Client: The target is a spore coat protein from Desulfuribacillus: MSNMSPMKQMTLSEKDLMYINDELNTELLMVKRYHEAAQQVTDQELQHAFRQACDMHQRHYQTILSHLQGMSQGQMQ

The starting binder is this nanobody, numbered sequentially: QVQLQESGGGLVQSGGSLRLSCAASRNIFGDGTMGWYRQAPGNQRELVASIVGTSVGLYVDSVKGRFTISRDIAENTVYLQMNSLNPEDTAVYYCKGNIVTSPGKTSYWGKGTQVTVSS

A model of the two together, with the target as the first chain:
């Protein structure tokens, strides 16, 4: 395999792709965990904090994806 | 339990094309990433393409522009269209699915399908 190094913005080696997949799957896990946590607690301030955390991880997911493809958040929702 | 079954491998001439399919036994699309890996004799299994969501394909440089990953959500199937094949693409190709559920993540592998590219 020749020329696997970055030559342009967002060049992907196999190792880069593996890290990206791990990070995307982790962000999705955190979204799901905070979503479930918000549904299970009765304290309103805690519910709000969990929803905010859920939203933050959704934004992280879209930010990562946008850098990879130059795509807007709308394609992944 | 999720089972992944690859198909579409075979023997092809250099410059030829093949389309691999990976059928899942239940709907797992829309959760984690799914990907195609390959393993040539004497080498480690390497990731070559992955799909995020329904349509965002990511590729390593060695296959970019030649391979296209796609999925059919209704059929629970992921595809790898492989064009302009060369002998260096000869390998067993594996499908991997990632299931992301709270509280954790689980991965599933297919059994593999052989792709052989002759000169």
């Amino acid at each position: 395999m020749s020329n696997m190094s970055p030559m342009k913005q967002m060049t992907l080696s196999e190792k880069d792709l593996m890290y990206i997949n791990d990070e995307l799957n982790t962000e999705l896990l955190m979204v799901k965990r905070y979503h479930e946590a918000a549904q299970q607690v009765t304290d309103q301030e805690l519910q709000h904090a969990f929803r905010q955390a859920c939203d933050m991880h959704q934004r992280h997911y879209q930010t990562i994806l946008s850098h990879l493809q130059g795509m807007s958040q709308g394609q992944m929702q | 339990q999720v089972q992944l079954q690859e198909s579409g491998g075979g023997l092809v001439q250099s410059g030829g094309s093949l389309r691999l399919s990976c059928a899942a036994s239940r709907n797992i699309f829309g959760d984690g990433t799914m990907g195609w890996y390959r393993q040539a004799p004497g080498n480690q299994r390497e990731l070559v393409a992955s799909i995020v969501g329904t349509s965002v394909g990511l590729y390593v440089d060695s296959v970019k522009g030649r391979f296209t990953i796609s999925r059919d959500i209704a059929e629970n199937t992921v595809y790898l269209q492989m064009n302009s094949l060369n002998p260096e693409d000869t390998a067993v190709y594996y499908c991997k699915g990632n299931i992301v559920t709270s509280p954790g993540k689980t991965s599933y592998w297919g059994k593999g399908t052989q792709v052989t590219v002759s000169s």

Consultant: Every complex we discuss is a computed model, so structures and binding outcomes alike are predictions, not measurements.

Client: The binder's L58 rests on target L12, L17 and L68, and its Y59 grazes the first two. Its V100 meets target N25, L28 and L29, with a backbone hydrogen bond to K32. Does L58I/Y59W/V100D make binding less effective?

Consultant: Yes, far less effective by prediction, so the start remains the incumbent. No reliable pose emerges. Placing a charged aspartate against leucines is plausibly costly, but the three mutations cannot be separated.

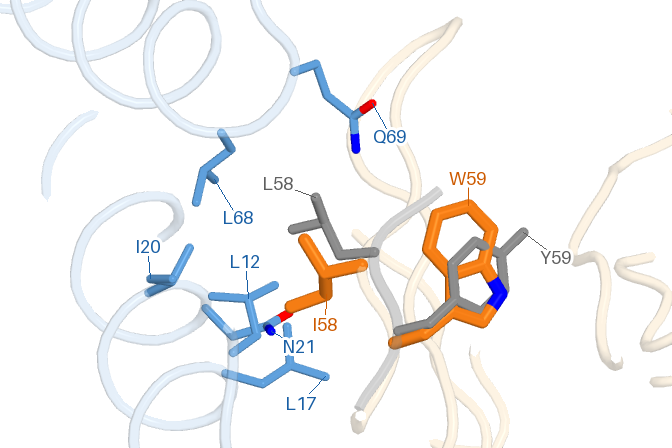
L58I and Y59W overlaid on the earlier pose near target L12, L17 and L68, with old side chains gray, new ones orange and target residues blue. Throughout, dashed lines are the polar contacts of just the one model drawn; some don't hold up in repeat predictions, and the text doesn't count them.

Client: Binder S50 hydrogen-bonds to target N21, binder V52 touches target L24 and L65, and binder S102 meets target K32, R33 and E36. Would S50L/V52W/S102Y leave binding unaffected?

Consultant: Yes, predicted binding is essentially unaffected, and the incumbent stays. The tryptophan adds target I20, N21 and L68, but the serines' hydrogen bonds to target N21 and E36 disappear, as do two backbone bonds elsewhere. Extra packing may offset the lost polar contacts.

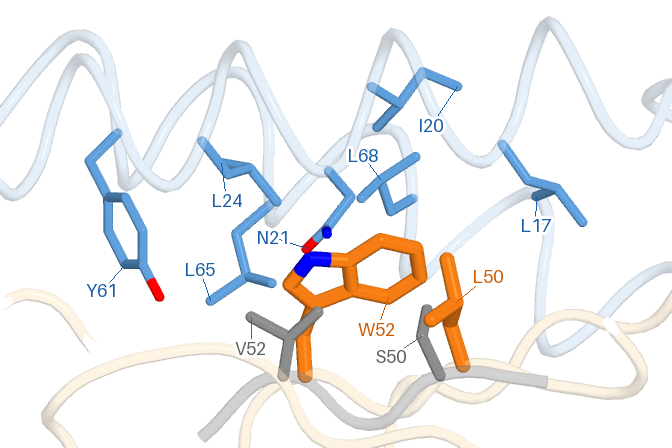
V52W and S50L beside target L17, I20, N21, L24, L65 and L68.

Client: Should S50T alone, changing that serine bonded to target N21, go into the affinity-maturation round?

Consultant: Not on this incumbent; it is predicted to undermine binding severely. Threonine keeps the hydroxyl and adds only a methyl, and without a trustworthy pose, contacts cannot explain the drop.

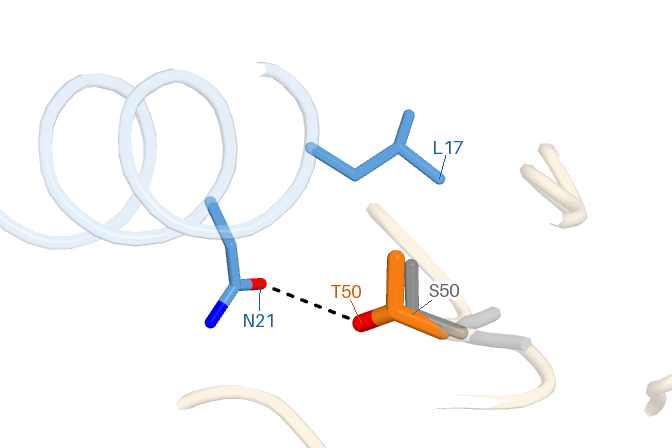
S50T beside target L17 and N21.

Client: Binder D31 forms a salt bridge with target K32, binder T33 hydrogen-bonds to target N21 and N25, and binder L58 sits among target leucines. Should I prioritize D31T/T33D/L58P?

Consultant: No, deprioritize it; predicted binding falls sharply, and the mutant's placement is uncertain. Removing the salt bridge, burying a new charge or distorting the backbone with proline could each contribute.

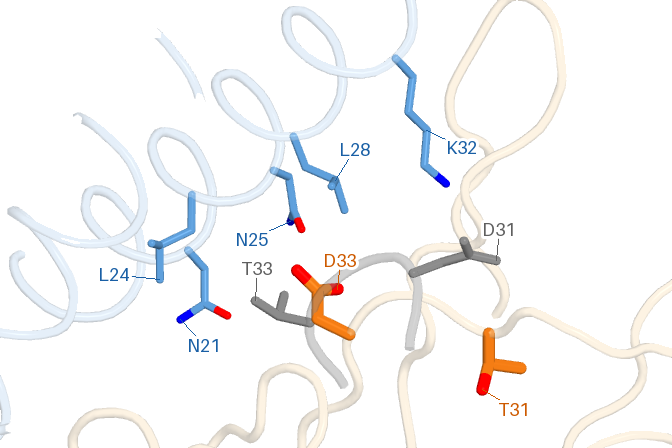
T33D and D31T overlaid on the earlier pose near target N21, N25 and K32.

Client: If we introduced V100A, trimming the CDR3 valine against target N25, L28 and L29, should we expect improvement?

Consultant: No, expect a steep decline, with no dependable pose. This lone mutation removes just two methyl groups, suggesting that their hydrophobic contact with the target helix is an important anchor.

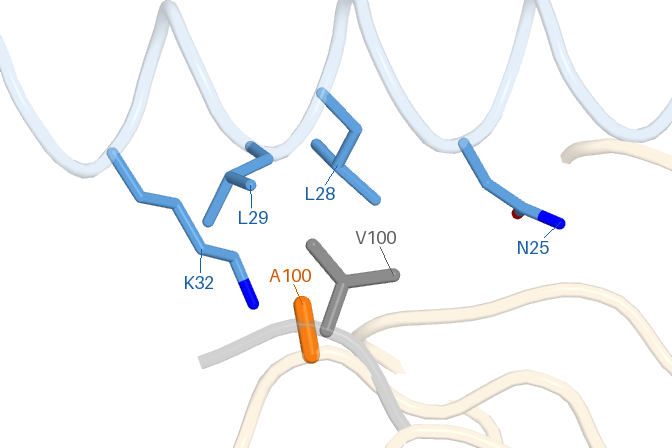
V100A overlaid on the earlier pose near target N25, L28, L29 and K32.

Client: Binder T101 only brushes target L29 and K32, while binder T33 and L58 engage the target's asparagines and leucines, respectively. Does T33S/L58F/T101S render the binder less effective?

Consultant: Yes, much less effective in the model, which cannot place it confidently. These mutations look conservative, but serine loses threonine's methyl and a rigid ring may not fit where leucine does.

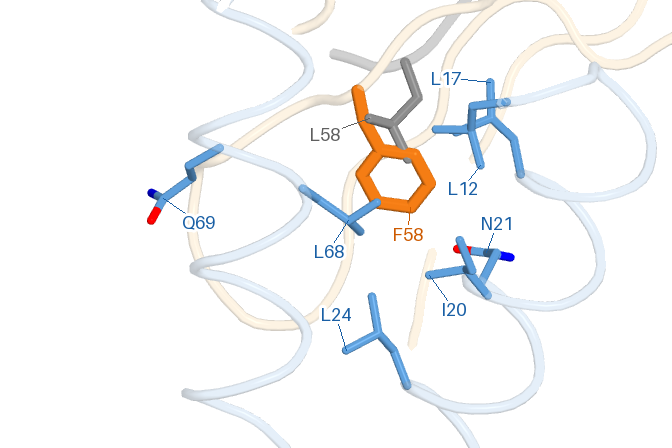
L58F beside target L12, L17, I20 and L68.

Client: Binder V52 touches target L24 and L65, binder V56 meets target L65, Q69 and M76, and binder P103 skims target L29 and R33. Is it true that V52A/V56I/P103R would leave binding unaffected?

Consultant: No, predicted binding rises greatly, making this mutant the incumbent. The isoleucine lies against target L65, L68 and Q69, while the alanine and arginine make little contact. Binder S102 gains a backbone hydrogen bond to target R33, though binder T33 loses its bond to target N21. Shrinking one CDR2 side chain while enlarging another may seat the loop better, but no mutation earns individual credit.

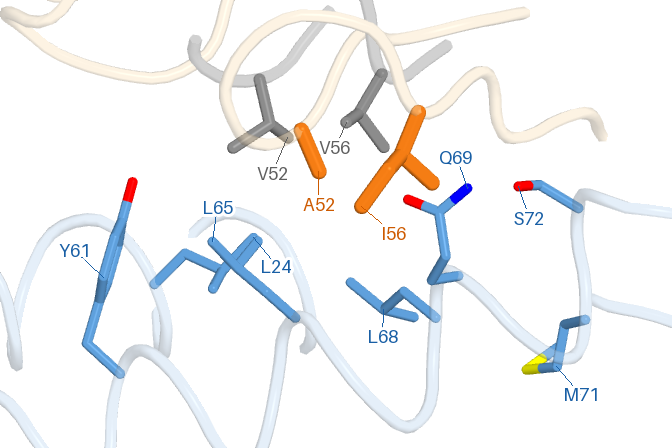
V56I and V52A beside target L24, L65, L68 and Q69.

Client: Binder G30 lightly touches target L28, binder G32 target N25 and L28, and binder G53 target Y61 and L65. Should G30R/G32S/G53I go into affinity maturation?

Consultant: No; it seems to undermine modelled binding badly, leaving no credible pose. Glycines allow close approach and unusual backbone angles, so they may matter despite making little contact.

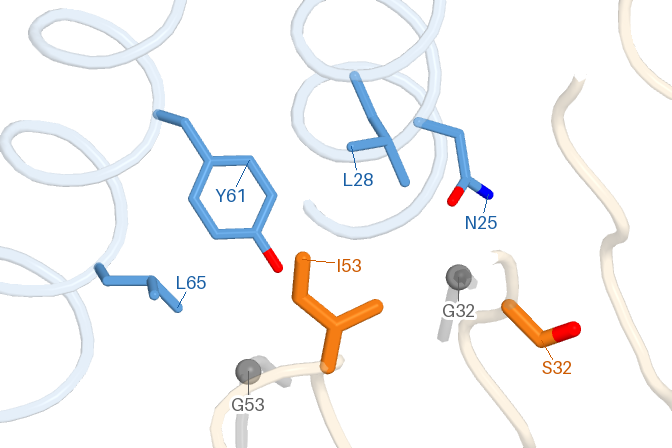
G53I and G32S beside target N25, L28, Y61 and L65.

Client: Binder G57 and R103 graze target S72 and R33, respectively, and binder L58 still nestles against target L12, L17 and L68. Should I prioritize making G57F/L58W/R103L?

Consultant: No, computed binding falls a long way. The pose is unresolved, so I can only infer that neighboring aromatic rings might overcrowd this part of CDR2.

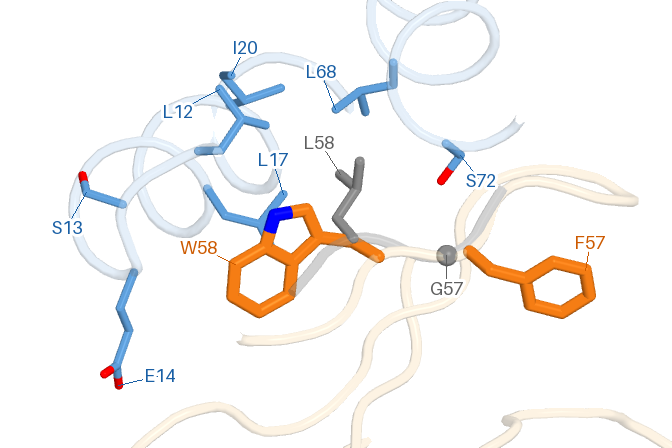
L58W and G57F beside target L12, L17, L68 and S72.

Client: Binder D31 pairs with target K32, binder G32 skims target N25 and L28, and binder V100 covers target L28 and L29. Should we expect improvement from D31F/G32L/V100W?

Consultant: No, expect a large decline, with no convincing placement. Phenylalanine cannot keep the salt bridge, and the combined bulk may hold the loops away from the target helix.

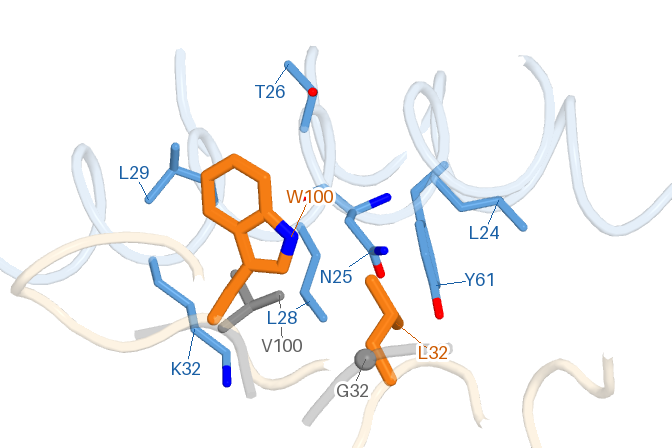
V100W and G32L overlaid on the earlier pose near target N25, L28, L29 and K32.

Client: The incumbent's S50 still hydrogen-bonds to target N21. Does S50T make this version less effective?

Consultant: No, it is predicted to be more effective, and it becomes the incumbent. Threonine keeps that bond, binder T33 regains its own to target N21, and binder L58 adds target I20 and M71. The same mutation fares badly on the starting design, so V52A/V56I/P103R apparently changes what fits here, perhaps by making room for the methyl.

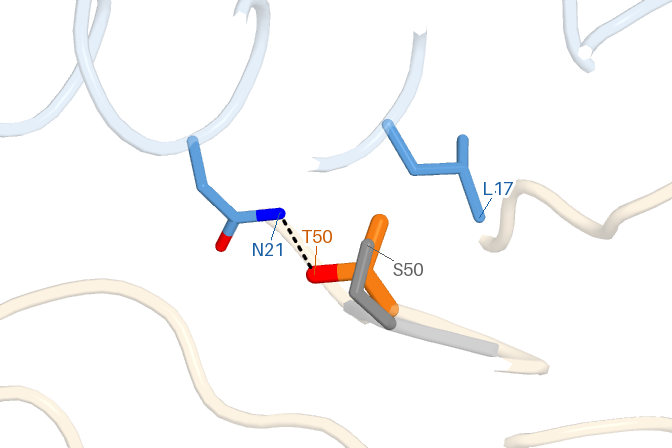
S50T beside target L17 and N21.

Client: Binder Y59 now contacts target Q75, binder N98 brushes target N21 and N25, and binder S102 hydrogen-bonds to target E36. Would Y59N/N98F/S102N leave binding unaffected?

Consultant: Yes, essentially unaffected by prediction, so the incumbent holds. Binder N59 bonds to target Q9, M10 and L12, and the phenylalanine leans on target N25. Losing the bond to target E36 and the salt bridge to target K32 may cancel those gains.

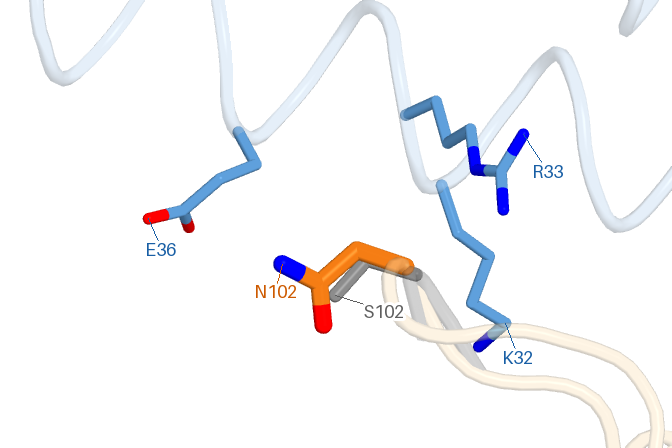
S102N beside target K32, R33 and E36.

Client: Binder K105 lies along target N25 and L29 and hydrogen-bonds to target T26. Should K105T enter the maturation round?

Consultant: It is optional; predicted binding seems unaffected, and it is not carried forward. Threonine scarcely reaches target N25, and binder D31 loses its salt bridge. The contacts do not explain why this costs so little.

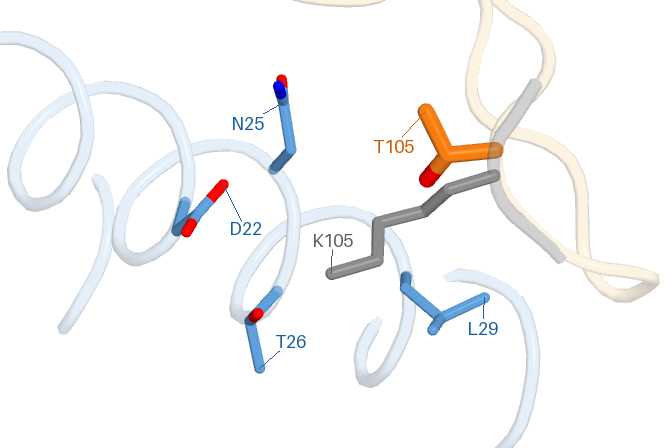
K105T beside target D22, N25, T26 and L29.

Client: Binder G30 has a backbone hydrogen bond to target K32, binder T50 bonds to target N21, and binder I56 meets target L65, L68 and Q69. Should I prioritize G30S/T50S/I56V?

Consultant: No, deprioritize it; computed binding falls. Binder S30 finds no stable partner. Both reverted residues keep theirs, yet binder T33 loses its bond to target N21 and binder L58 leaves target M71 and S72. The missing methyl groups may normally support neighboring contacts.

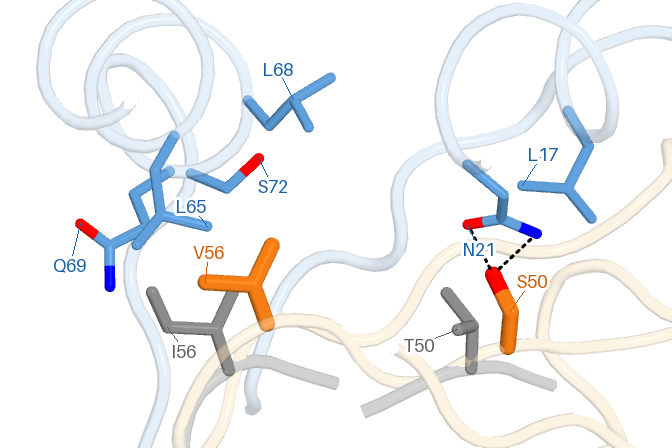
I56V and T50S beside target N21, L65, L68 and Q69.

Client: Binder G57 makes a backbone hydrogen bond to target S72, binder L58 spans target L12, I20, L68, M71 and S72, and binder S102 bonds to target E36. If we introduced G57A/L58V/S102Y, should the binder improve?

Consultant: No, expect a major decline. Both hydrogen bonds vanish, and the shorter valine reaches only target L12, L17 and L68. Backbone bonds to target E14 and Q75 also go. Since S102Y appears in an earlier neutral mutant, I suspect the CDR2 mutations, though neither is isolated.

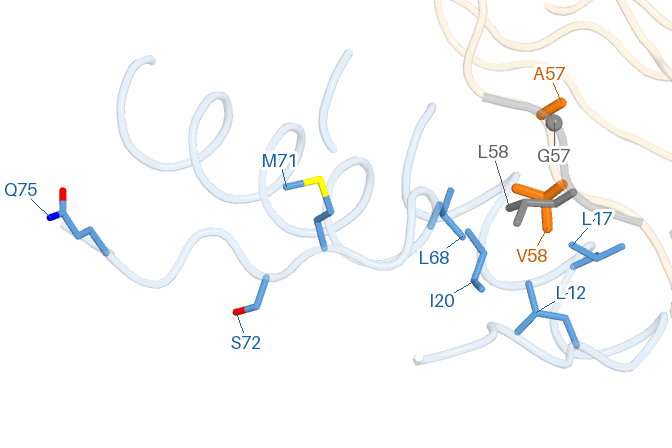
L58V and G57A beside target L12, L17, I20, L68, M71 and S72.

Client: Does K105Q, replacing the lysine against target N25, T26 and L29, make binding less effective?

Consultant: Yes, less effective in the prediction. Glutamine hydrogen-bonds to target N25 but gives up the other contacts, and binder V100 loses its backbone bond to target K32. Threonine is tolerated here, so lost charge alone is an unlikely cause; glutamine may instead tug CDR3 out of position.

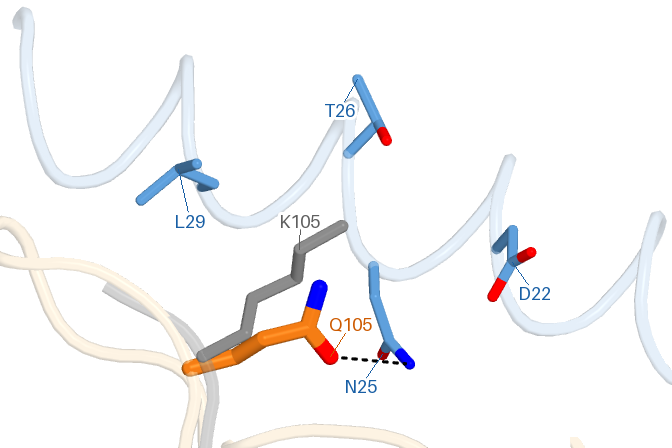
K105Q beside target D22, N25, T26 and L29.

Client: Binder T50 and Y59 bond to target N21 and Q75, respectively, while binder N98 hardly reaches target N21 and N25. Is it true that T50S/Y59F/N98D would leave binding unaffected?

Consultant: No, modelled binding drops and the pose shifts. Serine keeps its bond, aspartate only grazes target N25, and the phenylalanine's backbone pairs with target M10 and L12. Binder T33 loses its bond to target N21 and its packing against L24, which may outweigh the new contacts.

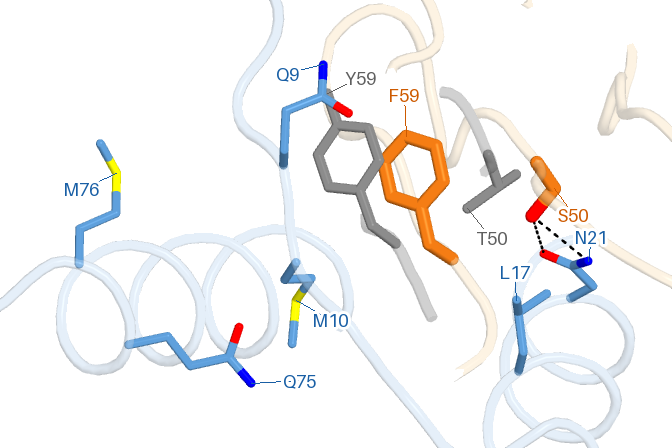
Y59F and T50S beside target Q9, M10, N21 and Q75.

Client: Binder G32 has only glancing contact with target N25 and L28, as do binder R103 with target R33 and binder G104 with target L29. Should G32L/R103K/G104T go into affinity maturation?

Consultant: No; it is predicted to weaken binding greatly. The new side chains hardly engage the target, while binder T33 loses hydrogen bonds to target N21 and N25 and contact with L24. A leucine immediately beside that threonine may dislodge it.

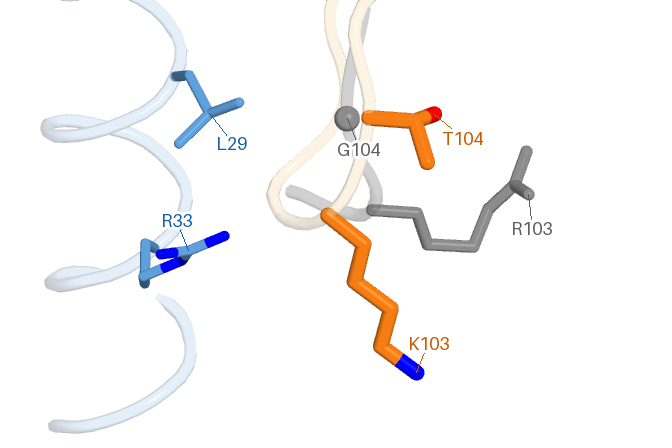
R103K and G104T beside target L29 and R33.

Client: Binder G30 and Y59 make backbone bonds to target K32 and Q75, respectively, and binder N98 skims target N21 and N25. Does G30P/Y59F/N98E deserve priority?

Consultant: No, predicted binding falls. Proline loses the bond to target K32, and phenylalanine again pairs with the backbone of target M10 and L12. Glutamate bonds to target N21 while binder T33 loses hold of target N21 and L24, so the new bond may displace a more useful interaction.

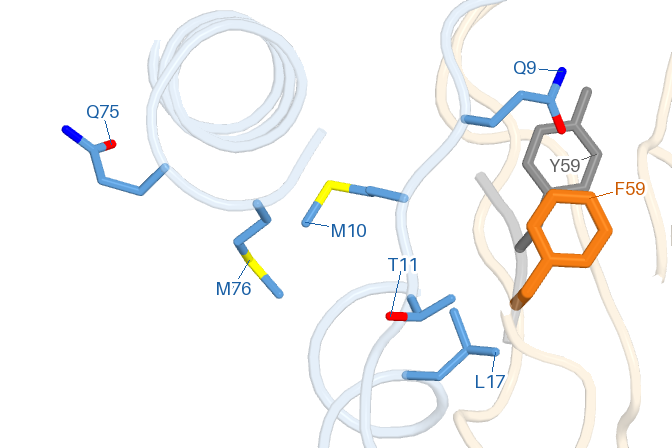
Y59F beside target Q9, M10, T11 and Q75.

Client: Which design comes out best overall?

Consultant: The incumbent carrying S50T/V52A/V56I/P103R is predicted to bind far better than the start, with moderate confidence in its modelled interface: QVQLQESGGGLVQSGGSLRLSCAASRNIFGDGTMGWYRQAPGNQRELVATIAGTSIGLYVDSVKGRFTISRDIAENTVYLQMNSLNPEDTAVYYCKGNIVTSRGKTSYWGKGTQVTVSS

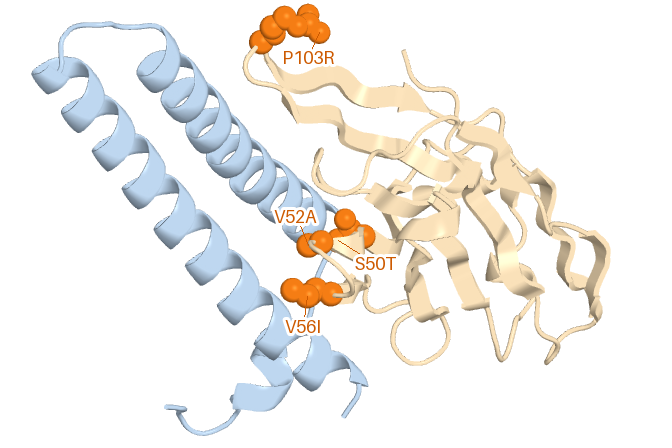
The final complex, with the target pale blue, the binder pale orange and the side chains of S50T/V52A/V56I/P103R as orange spheres.

Client: What does this target want from a binder?

Consultant: The predictions favor medium-sized aliphatic side chains on its leucine-rich helices: binder I56 against target L65 and L68, binder L58 among target L12, I20, L68 and M71, and binder V100 against target L28 and L29. Of these, only the valine is tested alone.

They also favor small hydroxyl side chains at the target's asparagines, with binder T33 bonding to target N21 and N25, and binder T50 to target N21. The latter helps only once V52A/V56I/P103R is present. Binder D31, S102 and K105 add polar contacts with target K32, E36 and T26, but these can be lost without a clear predicted cost.

In the binder, the predictions argue against alanine at 100 and glutamine at 105. Less directly, because the mutations come in groups, they discourage replacing L58, putting charge or great bulk at 100, and filling in the CDR1 and CDR2 glycines. Extra contacts with the target's N-terminal stretch bring no predicted gain in these mutants, where they come at the expense of existing ones.